# Side-chain swaps in a minibinder against ribosomal protein S16

The target is a eukaryotic 30S ribosomal protein S16.

Target sequence: MVVRLRLQRFGRKALPFYRIVAANARTPRDGKCLEYLGNYNPVPHKITGEKEVQLNADRIRYWLAVGAQPSDRVAWLLAKAGIMPSRPSMLKTRKPKKEAED

Starting binder sequence: SPKRSRELRRYERDMNRVSEKMKEFMRDRVEALKKIDDKKLRQEKLAELHAKAREKYKALVKEYNIDLDDDQIEFLFEMMFDDYLEEFGYDPQ

Computed backbone of the complex, before any changes:
Amino acid sequence: MVVRLRLQRFGRKALPFYRIVAANARTPRDGKCLEYLGNYNPVPHKITGEKEVQLNADRIRYWLAVGAQPSDRVAWLLAKAGIMPSRPSMLKTRKPKKEAED
Amino acid sequence: SPKRSRELRRYERDMNRVSEKMKEFMRDRVEALKKIDDKKLRQEKLAELHAKAREKYKALVKEYNIDLDDDQIEFLFEMMFDDYLEEFGYDPQ
């Protein structure tokens, strides 16, 4: 069983919010998850009055330790929260090797 | 609160306008990308499109005076870029 840490998208197109979940890789993105791990609301808190990020760091670390694979966007959020090293996935994959430091 | 509801509707309206403008920007560029047979060249052009789209997205957010910080802008752009590709029939992989 391969477990992924991925985002589930909710809300409307211009007003999205996201939940971070641990889910079986074979389960559809919007299907039943193994565990709820947090949320991220990219709408500014000035407008909503709510926290933008809530993460269950202990549970996320557990899943990472047992080999769960985070999506690029989850890895980005976890890096900003200090749970994972930074991983500039889109920028890195689109630059030639000779532009990246050796 | 009524004030927050009006601000949310304004934010939503402005973000929808950004999305409409991004689709206008992306349409012909994605169609051109799809016509490139050489996989290596196509990936190079995809990377160029991604960089130009990022700058266009940032410029639109500024044009509409949308109060987003750099981290919020980056996250929203990256989530939407694959949607823009898929809108015009390109599998983002």

All structures and binding outcomes here are computed predictions, not experimental measurements.

(1) R4->M + Q72->E is strongly disfavored by the calculation, and no reliable pose emerges. In the starting design, binder R4 hydrogen-bonds to the backbone of target T48, and binder Q72 to target E52. Methionine cannot donate that bond, and glutamate could repel E52, so either swap may be responsible.

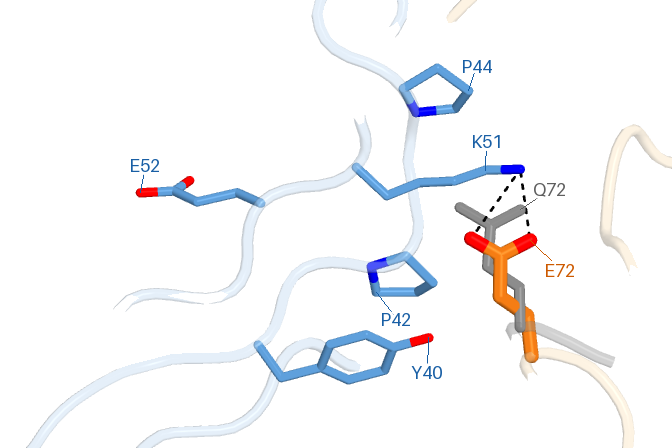
Q72->E near target P42, P44 and E52, with the old side chain gray, the new one orange and target residues blue. In every panel, a dashed line is a polar contact in that particular model; some don't hold up in repeat predictions, and the text doesn't count them.

(2) Q72->Y + F75->V lowers predicted affinity and leaves the pose uncertain. Binder F75, in helix 3, normally rests against target L7, Y18, Y40, W76 and L77. Valine probably underfills this hydrophobic site, although the added bulk at binder position 72 may also matter.

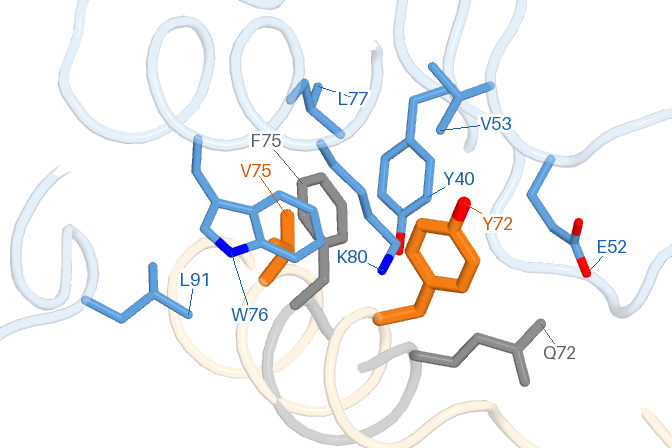
Q72->Y + F75->V with target Y40, E52, W76 and L77.

(3) L46->E + L68->E + F81->S is computed to be highly unfavorable, with no dependable placement on the target. Of these binder residues, only L68 had a steady contact, with target P44. Replacing hydrophobic side chains with polar ones could spoil that contact or destabilize the binder's fold.

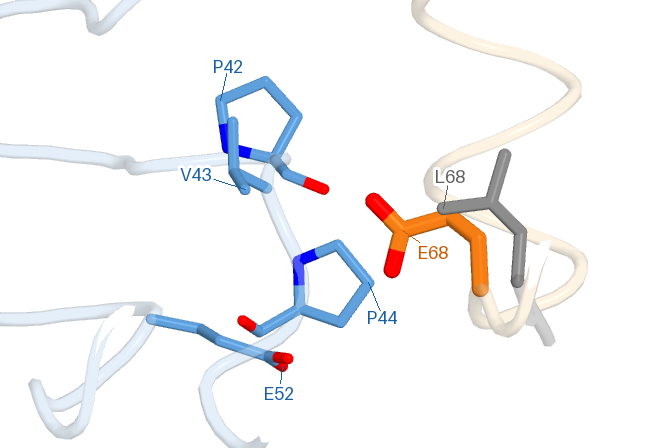
L68->E, overlaid on the earlier design's pose, with target P42, V43 and P44.

(4) L68->V + M79->A leaves predicted affinity about level and is not retained. Valine still meets target P44, but alanine gives up most of methionine's packing against target L7, Y18 and R73. New contacts elsewhere, including a salt bridge from binder D82 to target R94, may compensate.

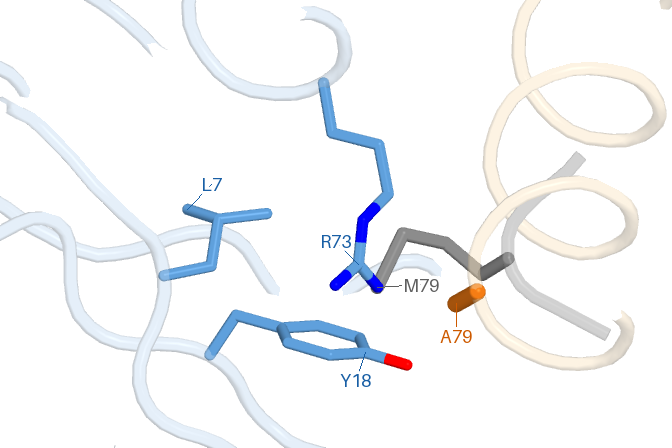
M79->A with target L7, Y18 and R73.

(5) L46->F is favored by the calculation and becomes the working design. The leucine in binder helix 2 had no steady target contact, whereas the phenylalanine lies against target R94, plausibly because a flat ring suits an arginine side chain. Binder E78 and D82 also gain salt bridges to R94, while the bond from binder Q72 to target E52 disappears.

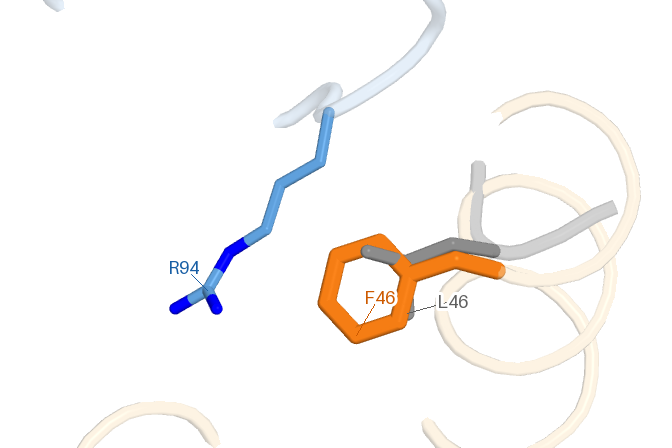
L46->F with target R94.

(6) With R27->K + M79->E, predicted affinity is higher, and both swaps join the working design. Binder position 27 has no steady target contact before or after. Where methionine only packed against target L7, Y18 and R73, glutamate forms salt bridges with target R9 and R73 and hydrogen-bonds to Y18. Binder Q72 also gains a bond to the backbone of target P42. An acid suits this basic site, though its effect is not tested separately here.

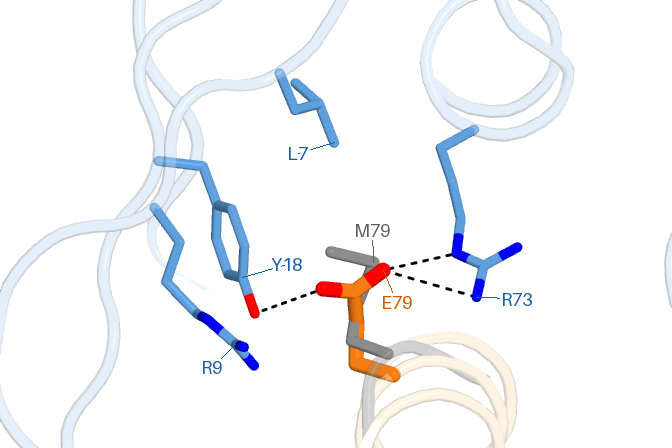
M79->E with target L7, R9, Y18 and R73.

(7) Q72->Y alone gives much lower predicted affinity. Tyrosine trades glutamine's hydrogen bond to the target P42 backbone for one to target E52, and packs against target Y40, E52 and K80. Binder F75 meanwhile loses contact with P42. The larger ring may therefore disturb the seating of helix 3, despite its new contacts.

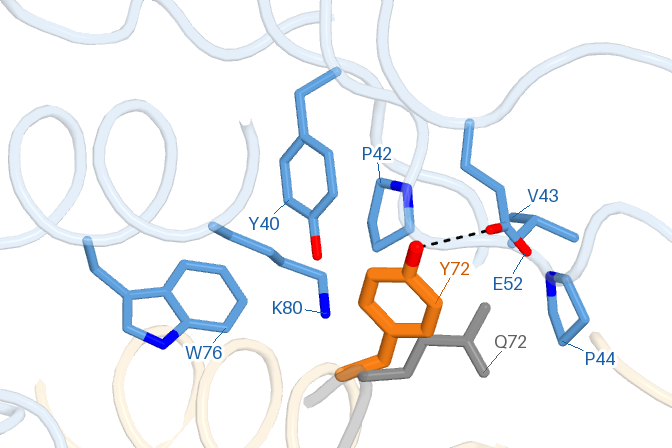
Q72->Y with target Y40, P42, E52 and K80.

(8) E7->L + N16->L + E20->Q is computed to be favorable, and all three helix 1 swaps enter the working design. Binder position 7 only grazes target K46 and I47 with either side chain. Binder L16 settles against target K13 and A14, which asparagine only brushed, while binder Q20 gives up the salt bridge to K13. Better nonpolar packing may outweigh that loss, but no single swap can be credited.

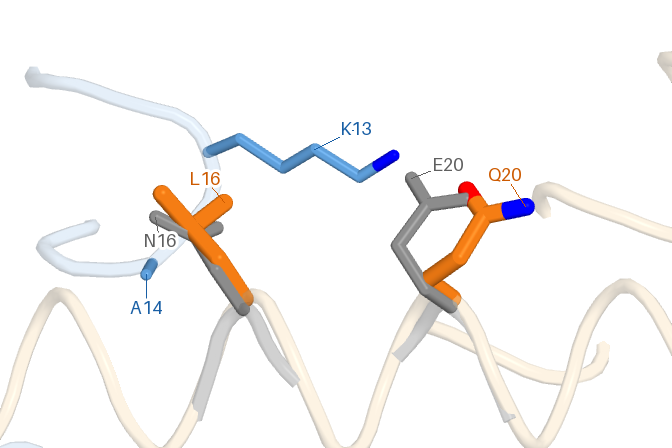
N16->L + E20->Q with target K13 and A14.

(9) The calculation strongly disfavors Y11->L + L68->S + D83->W. Leucine keeps tyrosine's contacts with target L15 and V43 but no longer reaches P44 or I47, and serine loosens the hold on P44 as well. Tryptophan replaces a salt bridge to target R9 with packing, and binder E79 loses its bridge to R9 too. Both nonpolar and charged interactions suffer, so the cause may be shared.

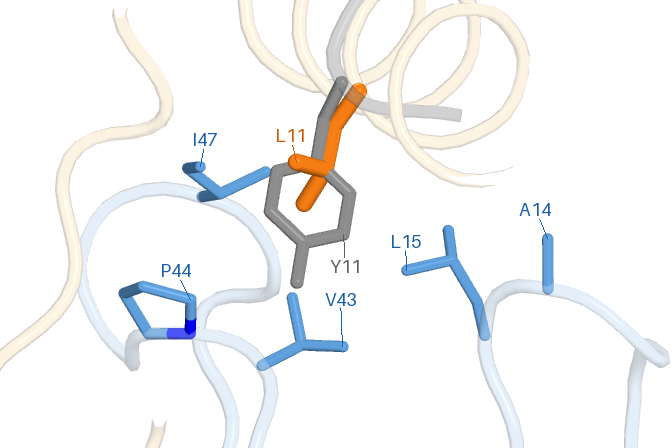
Y11->L with target L15, V43, P44 and I47.

(10) Predicted affinity falls sharply with Y11->F + E74->N + F81->D. Phenylalanine preserves tyrosine's packing on target L15, V43, P44 and I47. However, binder position 74 loses contact with target L91, and position 81 with target R94, where the new acid forms no steady salt bridge. These helix 3 losses may explain the drop, though a role for the tyrosine hydroxyl is not excluded.

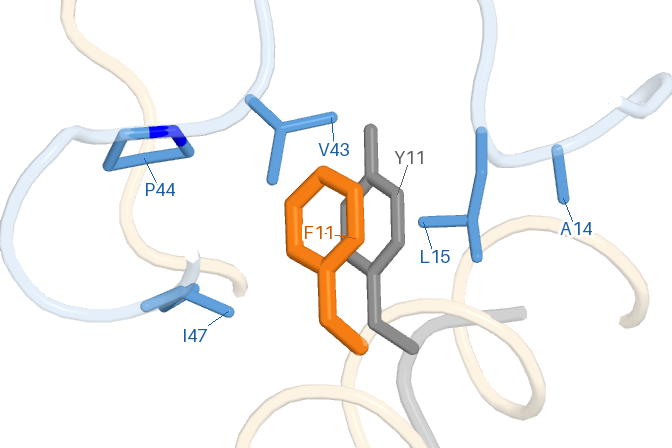
Y11->F with target L15, V43, P44 and I47.

(11) L16->D + H50->K + D71->E is markedly disfavored by the calculation. Aspartate abandons most of leucine's packing on target K13 and A14, while glutamate keeps the salt bridge to target K80. Lysine loses histidine's contact with target R94, perhaps through charge repulsion, and binder F46 and E78 also lose their contacts there. Weakening around R94 is one plausible cause.

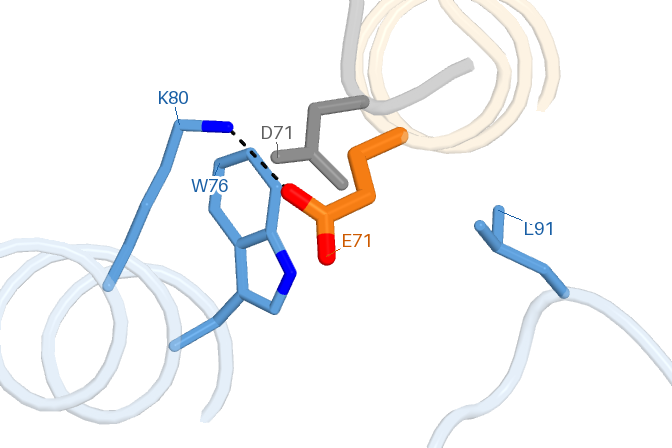
D71->E with target W76, K80 and L91.

(12) For L8->I + Y11->H + D82->A, predicted affinity is far lower. Isoleucine retains leucine's contacts with target L15 and I47, but the smaller, more polar histidine misses target L15 and V43. Alanine removes the salt bridges to target R73 and R94, and binder F46 and H50 also lose contact with R94. Either the reduced packing or the missing charge could account for the result.

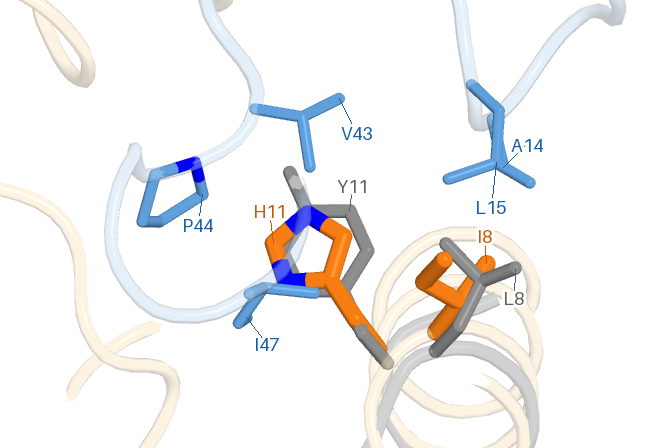
L8->I + Y11->H with target L15, V43, P44 and I47.

(13) E79->M + Y90->F is computed to be very unfavorable. Binder position 90 has no steady target contact with either ring. The restored methionine packs against target Y18 and R73 but cannot reproduce glutamate's salt bridges or hydrogen bond, and binder D82 also loses its bridge to R73. Together with variant 6, this suggests that the glutamate matters, although both comparisons include another swap.

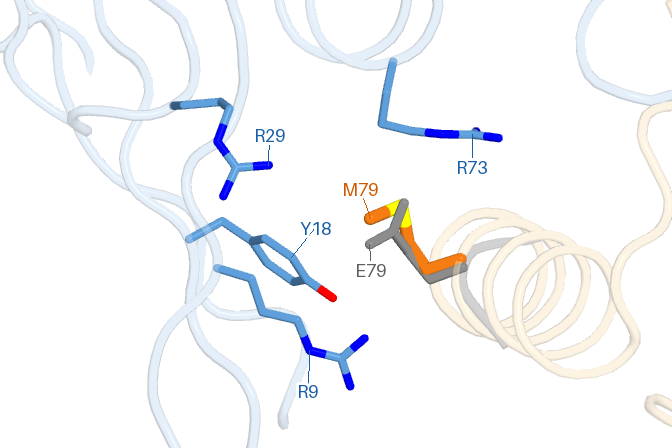
E79->M with target R9, Y18 and R73.

(14) Q43->R makes essentially no difference to predicted affinity, so the working design keeps glutamine. This helix 2 position had no steady target contact, and arginine only skims target P96 and K97, apparently too lightly to matter.

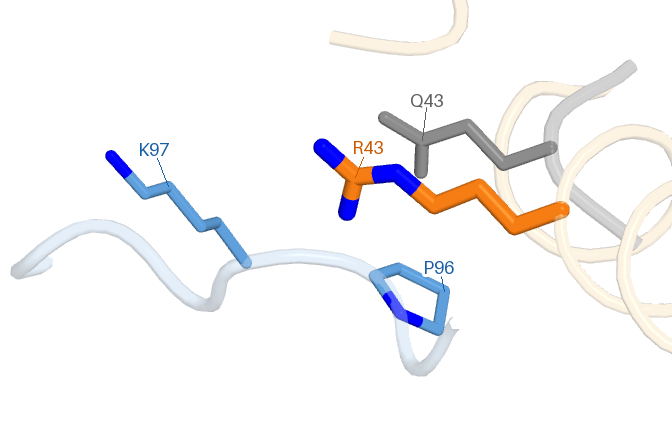
Q43->R with target P96 and K97.

(15) E79->D is heavily disfavored by the calculation. Aspartate keeps the salt bridges to target R9 and R73 and the hydrogen bond to target Y18, so its own contacts do not explain the drop. Binder F75 does lose contact with target P42, as in variant 7. The shorter acid may have to shift helix 3 to reach its partners.

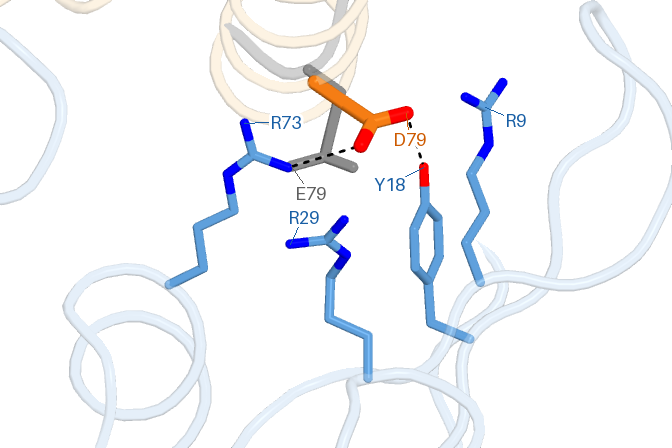
E79->D with target R9, Y18 and R73.

(16) L16->Y yields lower predicted affinity and is not retained. Leucine packed against target K13 and A14, whereas tyrosine makes only glancing contact with A14. The bulkier ring seems to fit this target loop less well.

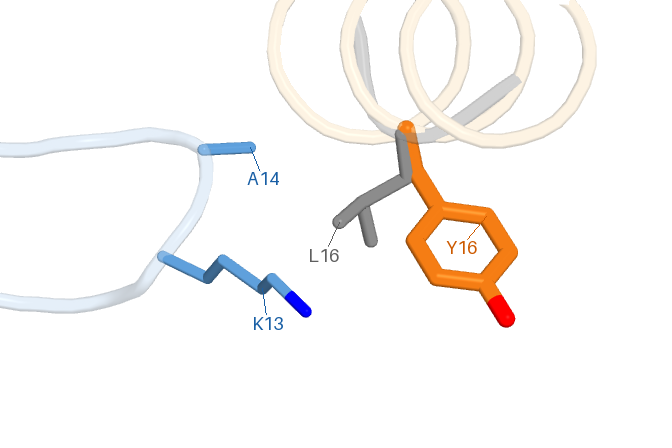
L16->Y with target K13 and A14.

The best design overall is variant 8, which carries E7->L + N16->L + E20->Q + R27->K + L46->F + M79->E. Its predicted affinity is much higher than that of the starting design, and its interface is modelled with confidence.

Final binder sequence: SPKRSRLLRRYERDMLRVSQKMKEFMKDRVEALKKIDDKKLRQEKFAELHAKAREKYKALVKEYNIDLDDDQIEFLFEEMFDDYLEEFGYDPQ

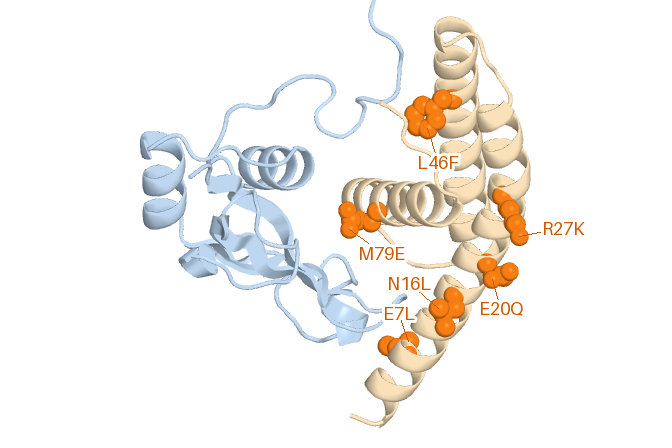
The whole final complex, with the target pale blue, the binder pale orange and side chains that differ from the start shown as orange spheres.

Against this target, the predictions favor nonpolar packing combined with well-placed acids. In binder helix 1, L8 and the aromatic Y11 cover the target patch of L15, V43, P44 and I47, with the binder's loop residue L68 also meeting P44. Leucine is preferred to tyrosine at binder position 16, beside target K13 and A14. In helix 3, the large ring of binder F75 sits among target L7, Y18, Y40, P42 and W76, and binder Q72 bonds to the target P42 backbone.

The target's arginines call for acids and rings. Binder E79 bridges target R9 and R73, binder D83 pairs with R9, and binder E78 and D82 engage target R94, against which binder F46, H50 and F81 pack.

The clearest swaps to avoid, each computed to be unfavorable on its own, are tyrosine at binder position 72 or 16 and aspartate at 79. Evidence from combined swaps also argues, less firmly, against shrinking binder Y11 or F75, making binder L68 polar, or removing the acids and rings that face the target's arginines.